The binder covered a patch made mostly of loops on a DUF3105 domain-containing protein from Thermoleophilia. Acidic side chains dotted this surface, with leucine, valine, tyrosine and proline offering nonpolar footholds among them.

Target sequence: MKAAGCKLTDYKGKSREHLTDLSKKVAYDSSPPTQGEHYEVAAEDGAYDDAPDVKELVHALEHGRMVTWVKKSLPEDDRAGLKALFDEDSYQSILTPDTTGMRSQVAASAWTRDPTPNGTGHLLACPKFDDGVYDALRAFKDEYRGNGPEPVP

Starting binder, a minibinder of 87 residues: GLTRKERLGSPEAVRLEYLRLLLRLERAVRKYNRTGDPEVYEKVKETMRIMIQELGVAPSEIVEQLEKLEVDVEDAVNRVVKELAAQ

Structure prediction before any mutation:
């Protein structure tokens, strides 16, 4: 994961609460988020041209999904490469443009169940995009996908 | 055949489907406001038709929720409300 200058950071899970007020702003501990309050509905798996709401994405993290976030300014060829990587193994995975204002060109988040009840958020932040990012994303997926606090198939 | 409400089978399932459709609508309306794409307009219209005609959601509730989400409703959303009311 360090070959591309990527950094892995863990965040203590703070909340699994559902937001009933759709307009409530949430201050997450990271950008992009890895855990926390979220909408009652989860974003569906897949690659998105138009990002789901962040609070839908956080719910998907609780379900054990890996979310890959791509800076909107990333060149089209690099975005196509990330889409190809996503298509290689898209099980319980989401690929989305970033709307959180992240500083990295590519990031990935996952939420794992230990310690209970709120688990641990994991952030892979890659400030620069290069071919090493693909191996970092594969390793992140292998380590964290599918282990969320609310496992859903 | 069965209506969407009947296929969903419970008030809770209907409520979650409403929420899912509302968030999908938000994305589509923002995209239409940005691009003016007629295909996106048709997605806005179909999403609202399902919410209003199949789930029984009042058009004013949809407008209110989109306004809370700071979505501009003056173009596509208001036009669709008028078009569906004319059917």
């Amino acid at each position: 994961m360090k070959a591309a200058g990527c950094k892995l950071t863990d965040y203590k899970g703070k909340s699994r609460e559902h937001l009933t007020d759709l307009s409530k702003k949430v201050a997450y501990d990271s950008s992009p988020p890895t855990q926390g309050e979220h909408y009652e509905v989860a974003a569906e798996d897949g690659a998105y041209d138009d990002a789901p709401d962040v609070k839908e994405l956080v719910h998907a993290l609780e379900h054990g999904r890996m979310v890959t976030w791509v800076k909107k300014s990333l060149p089209e060829d690099d975005r196509a490469g990330l889409k190809a990587l996503f298509d290689e193994d898209s099980y319980q995975s989401i690929l989305t443009p970033d709307t959180t204002g992240m500083r990295s060109q590519v990031a990935a988040s996952a939420w794992t169940r230990d310690p209970t009840p709120n688990g641990t958020g994991h952030l892979l932040a890659c400030p620069k995009f290069d071919d090493g990012v693909y191996d970092a994303l594969r390793a992140f997926k292998d380590e964290y996908r599918g282990n969320g606090p609310e496992p859903v198939p | 055949g069965l209506t969407r409400k009947e296929r969903l089978g419970s008030p809770e399932a209907v409520r979650l489907e409403y929420l899912r459709l509302l968030l999908r609508l938000e994305r589509a309306v923002r995209k239409y406001n940005r691009t003016g794409d007629p295909e996106v307009y048709e997605k806005v219209k179909e999403t609202m038709r399902i919410m209003i005609q199949e789930l029984g959601v009042a058009p004013s509730e949809i407008v209110e929720q989109l306004e809370k989400l700071e979505v501009d409703v003056e173009d596509a959303v208001n036009r669709v409300v008028k078009e569906l009311a004319a059917q």

All structures and binding effects described here were inferred by computation, and none was observed in an experiment.

The binder's second helix supplied most of the starting interface, running from the target's Leu22, Glu40 and Val41 toward its Asp50 and Pro52. Each mutant carried one swap and was compared with the parent, meaning the best design up to that point. Swaps were always in the binder, and only improvements were inherited.

The predicted grip of the arginine 27 to leucine mutant loosened sharply. In the second helix, Arg27 had rested against the target's Pro52 and formed a salt bridge with its Glu56. Leucine offered nonpolar bulk without the charge or reach, and the mutant could not be placed reliably on the target.

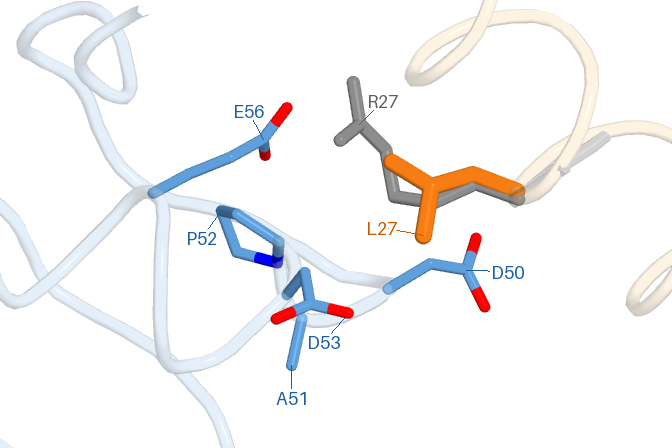
Arginine 27 to leucine, overlaid on the parent's pose near target Pro52 and Glu56, with the old side chain gray, the new one orange and target residues blue. Dashes in these pictures mark polar contacts in a single prediction; the text goes by what most predictions agree on, which may be fewer bonds.

With lysine 31 changed to asparagine, the modelled association seemed to hold. Lys31, a turn further along, had lain against the target's Asp50 in a salt bridge. Asparagine only grazed Asp50, and the binder shifted. The bridge appeared dispensable, perhaps because the binder's Arg34 also paired with that aspartate in the parent.

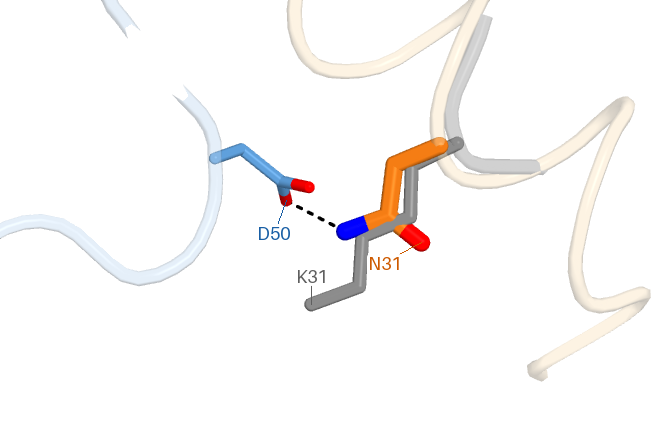
Lysine 31 to asparagine, beside target Asp50.

The arginine 27 to tyrosine mutant was predicted to be a far worse binder than the parent. No dependable arrangement emerged. A stiff, neutral ring was presumably a poor substitute for a flexible cation among these acidic residues.

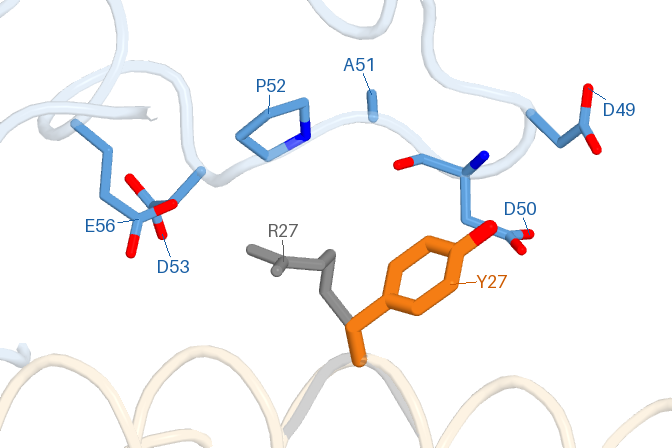
Arginine 27 to tyrosine, overlaid on the parent's pose near target Asp50, Pro52 and Glu56.

Swapping arginine 15 to lysine pushed predicted binding downward. Lysine preserved this second-helix position's salt bridge with the target's Glu40, but the binder's Leu19 lost contact with target Leu22. Charge alone was evidently insufficient, and arginine's longer, broader tip may have seated the helix better.

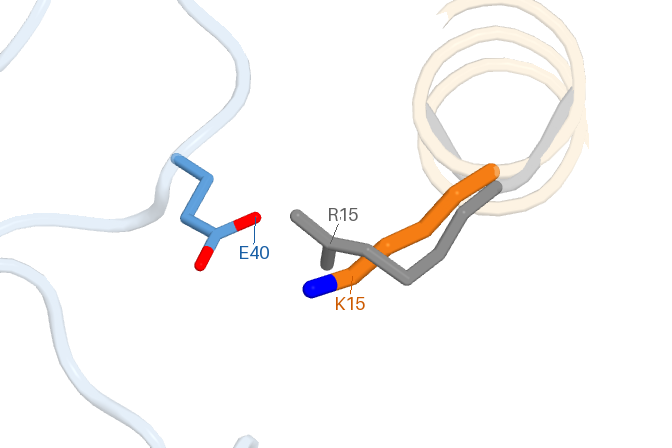
Arginine 15 to lysine, beside target Glu40.

The computed grip also loosened in the arginine 15 to glutamine mutant. The bridge to target Glu40 disappeared, and the binder adopted a different pose in which Gln15 merely brushed target Lys2. This suggested that the arginine helped fix where the binder sat.

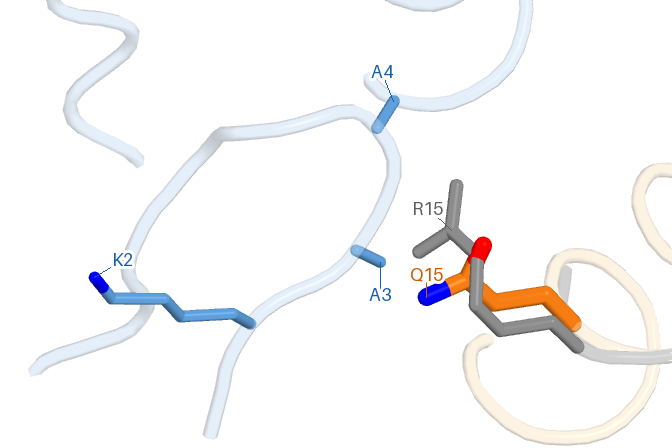
Arginine 15 to glutamine, with the parent overlaid on the new pose near target Lys2, Ala3 and Ala4.

With glutamate 26 changed to glutamine, the predicted association seemed to improve. Glu26, in the second helix, had held a negative charge close to the target's Asp53. Glutamine was similar in size but neutral and made no lasting contact, so the gain probably came from relieving repulsion. This mutant became the parent.

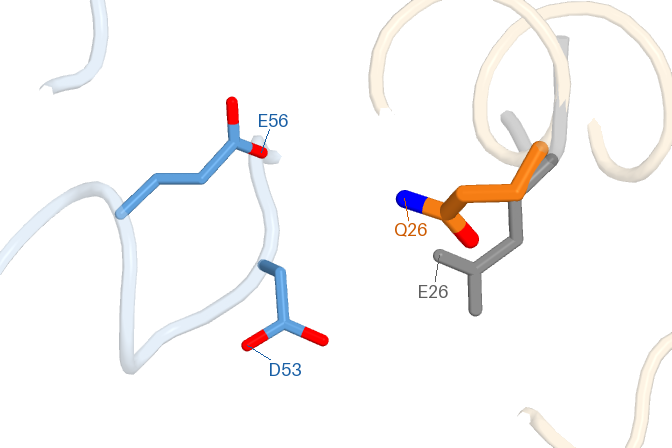
Glutamate 26 to glutamine, near target Asp53 and Glu56.

The arginine 27 to lysine mutant came out as a much worse binder in the prediction. In the new parent, Arg27 had leaned on target Asp50 while bridging to Glu56. Lysine kept the charge yet gave no trustworthy pose, pointing to a need for arginine's flat guanidinium group, which can both stack and donate hydrogen bonds.

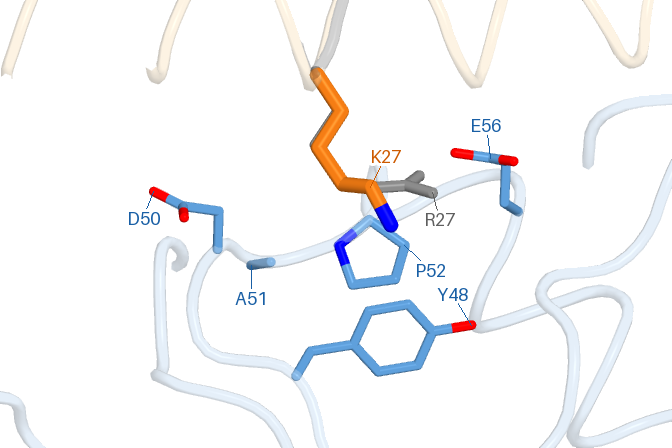
Arginine 27 to lysine, overlaid on the parent's pose near target Asp50 and Glu56.

Changing asparagine 78 to glutamate left computed binding basically where it was. Neither side chain at this fifth-helix position engaged the target, which probably made the added charge harmless.

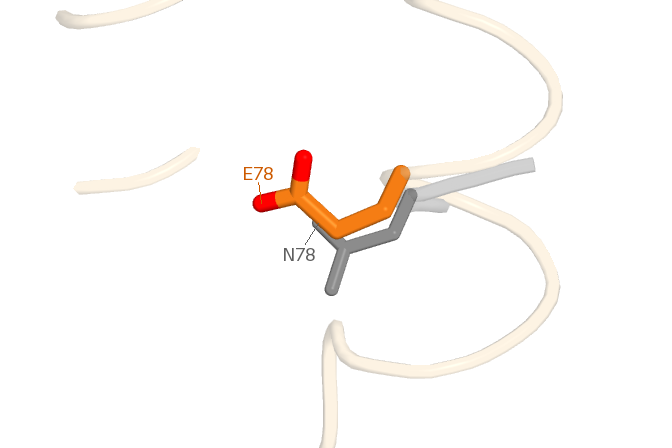
Asparagine 78 to glutamate, with no target residue close enough to draw.

The modelled grip of the leucine 16 to isoleucine mutant neither tightened nor loosened. Leu16, in the second helix, had only skimmed the target's Glu40 and Val41. Isoleucine settled against Glu40, but this closer fit brought no evident benefit.

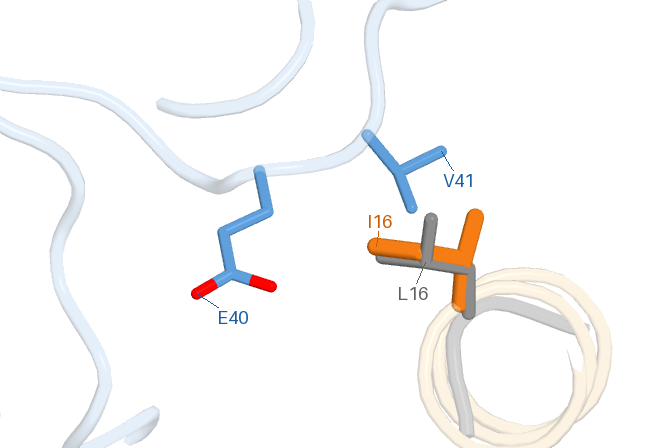
Leucine 16 to isoleucine, beside target Glu40 and Val41.

With the binder's leucine 22 changed to glutamate, the association was predicted to hold. This second-helix leucine had touched the target's own Leu22. Glutamate gave up that contact, and the binder's Leu19 parted from target Glu40, so neither contact seemed essential.

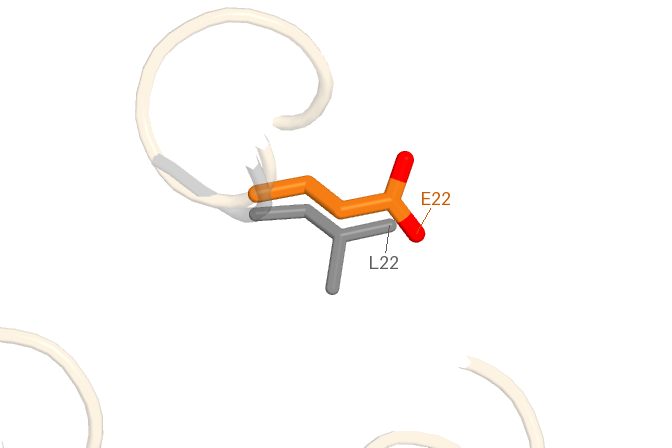
Leucine 22 to glutamate, with the parent overlaid on the new pose and no target residue close enough to draw.

The arginine 27 to glutamine mutant was expected to bind far worse than the parent. It yielded no credible complex to replace the arginine's contacts with target Asp50 and Glu56. Glutamine could donate hydrogen bonds, but apparently lacked the necessary length and charge.

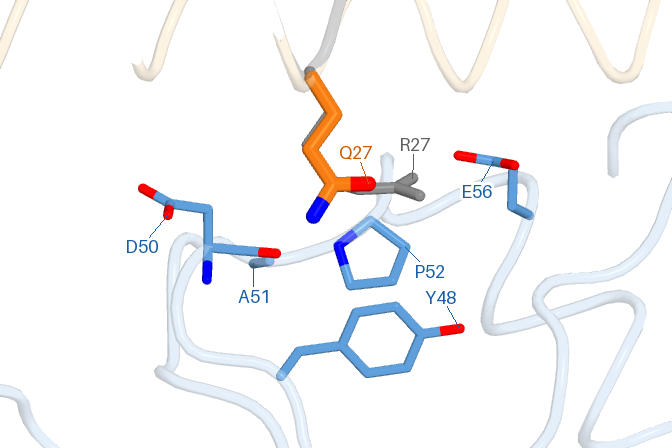
Arginine 27 to glutamine, overlaid on the parent's pose near target Asp50 and Glu56.

Swapping leucine 19 to isoleucine moved predicted binding neither up nor down. Leu19, midway along the second helix, had nestled against the target's Leu22 and Glu40. Isoleucine kept Leu22 and traded Glu40 for Val41, so an equally large nonpolar side chain seemed adequate in this parent.

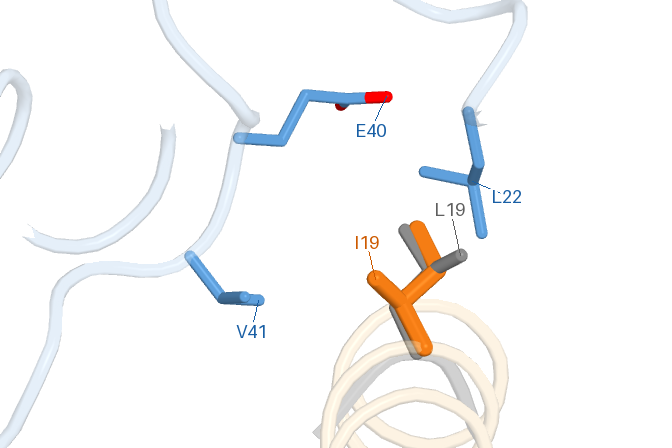
Leucine 19 to isoleucine, among target Leu22, Glu40 and Val41.

The predicted grip of the leucine 19 to alanine mutant weakened. Alanine touched target Tyr39 and Glu40 but no longer reached Leu22. Elsewhere, the binder's Leu23 met target Leu22, its Leu69 met Ser23, and its Lys68 formed a salt bridge with Asp21. These additions apparently could not compensate for the missing bulk.

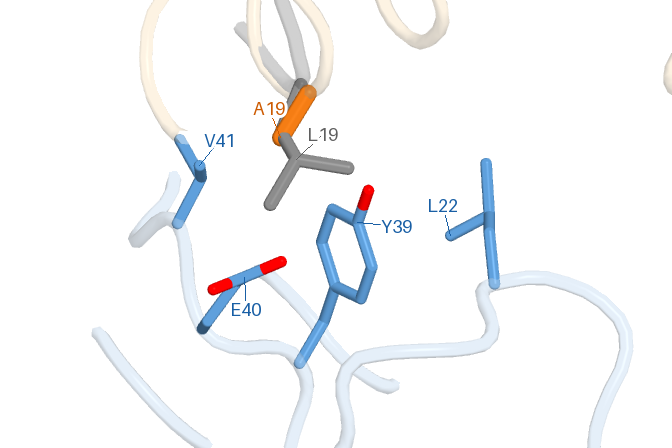
Leucine 19 to alanine, among target Leu22, Tyr39, Glu40 and Val41.

With arginine 4 changed to leucine, the computed association seemed to improve, and this mutant became the parent. The position lay in the first helix and made no persistent target contact with either side chain, so the contacts did not explain the gain.

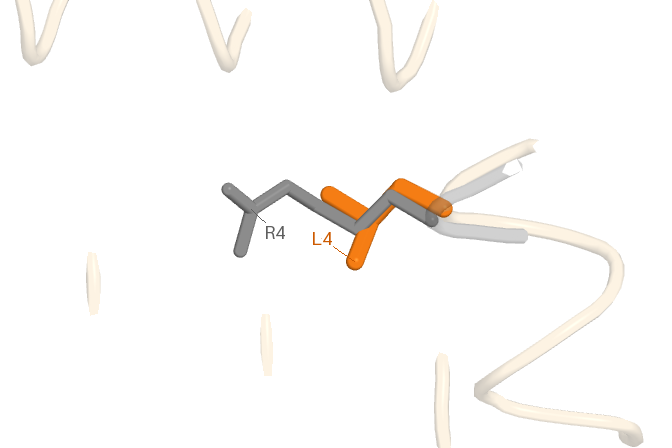
Arginine 4 to leucine, with the parent overlaid on the new pose and no target residue close enough to draw.

The arginine 15 to tryptophan mutant was predicted to be a far poorer binder than its parent. It had no well-defined position on the target. The bulky, uncharged ring could not reproduce the salt bridge to target Glu40 and may also have crowded the site.

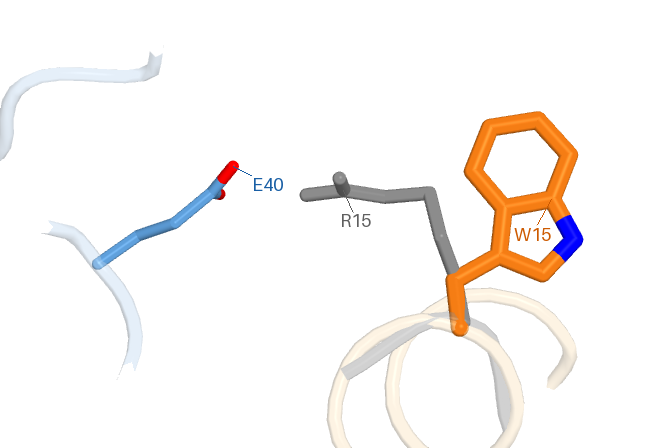
Arginine 15 to tryptophan, overlaid on the parent's pose near target Glu40.

Changing methionine 51 to isoleucine pushed modelled binding upward, giving a new parent. Neither residue at this third-helix position engaged the target. However, the binder's Gln26 gained a hydrogen bond to target Asp53, its Leu19 met Leu22 and its Arg27 met Ala51, while its Arg20 left Val41. The stiffer, branched side chain may have adjusted how the binder's helices presented these residues.

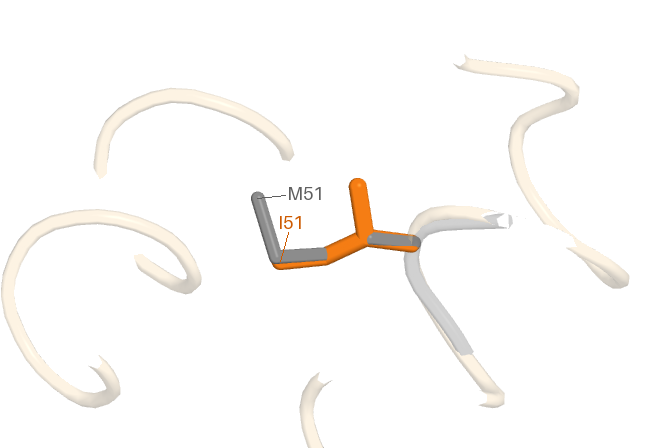
Methionine 51 to isoleucine, with the parent overlaid on the new pose and no target residue close enough to draw.

The expected grip of the glutamate 70 to isoleucine mutant loosened greatly. Glu70, in a binder loop, had formed a salt bridge with target Lys25, whereas isoleucine found no partner. The binder's Leu19, Gln26 and Arg27 also lost their newly gained contacts. Its Arg20 reached target Val41 and bridged to Glu44, but this did not offset what looked like the loss of an anchor.

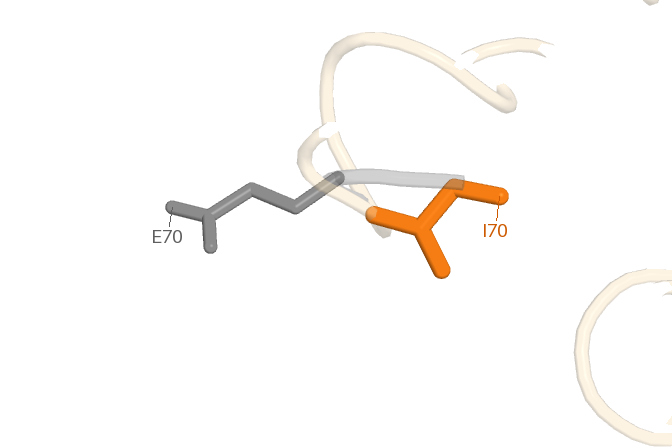
Glutamate 70 to isoleucine, with the parent overlaid on the new pose and no target residue close enough to draw.

With leucine 19 changed to isoleucine, now in the updated parent, the predicted association seemed to deteriorate. Leucine had touched both target Leu22 and Val41, but isoleucine kept only Val41. The binder's Gln65 and Lys68 also left target Leu22, and its Gln26 lost the hydrogen bond to Asp53, although its Arg20 regained Val41. A swap tolerated earlier was costly here, perhaps because the refined fit depended more on leucine's shape.

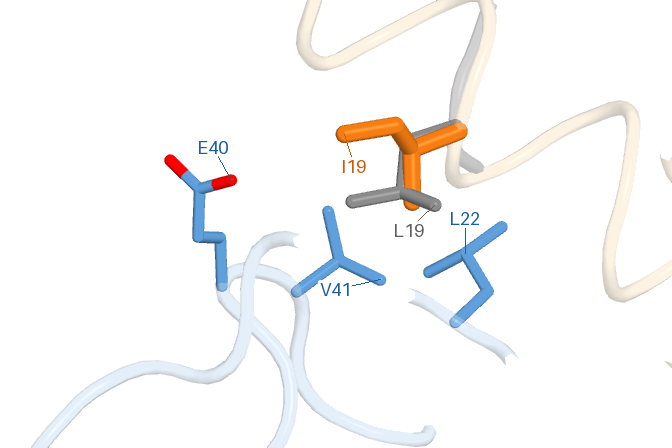
Leucine 19 to isoleucine in the updated parent, among target Leu22, Glu40 and Val41.

The best design combined glutamate 26 to glutamine, arginine 4 to leucine and methionine 51 to isoleucine. It was predicted to bind far better than the starting design, with a confidently modelled interface.

Final binder: GLTLKERLGSPEAVRLEYLRLLLRLQRAVRKYNRTGDPEVYEKVKETMRIIIQELGVAPSEIVEQLEKLEVDVEDAVNRVVKELAAQ

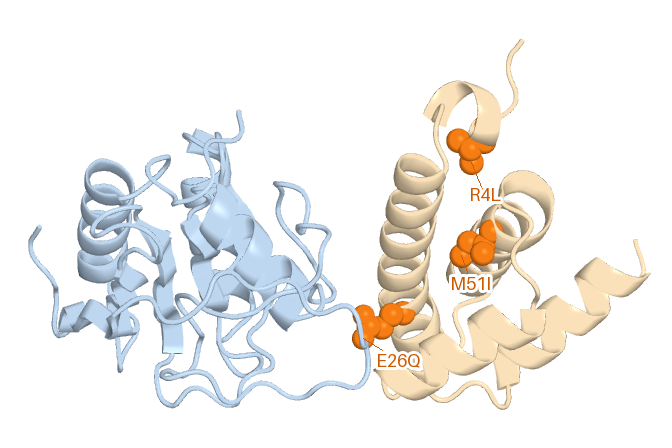
The final complex, with the target pale blue, the binder pale orange and the side chains that differ from the start as orange spheres.

For this target, the predictions favored arginine at binder positions 15 and 27, where even lysine fell short. Arg15 paired with target Glu40. Arg27 ended up lying along target Tyr48, Asp50, Ala51 and Pro52 without its earlier bridge to Glu56, suggesting that shape mattered alongside charge. The models also preferred leucine at position 19 against target Leu22 and Val41, neutral glutamine at 26 beside target Asp53, and glutamate at 70 opposite target Lys25. Away from the interface, Leu4 and Ile51 helped for less certain reasons, while positions 16, 22, 31 and 78 tolerated the swaps tried. The changes to avoid, by these predictions, were replacing either key arginine, shrinking or reshaping Leu19, placing a negative charge beside target Asp53, and giving up the acidic partner of target Lys25.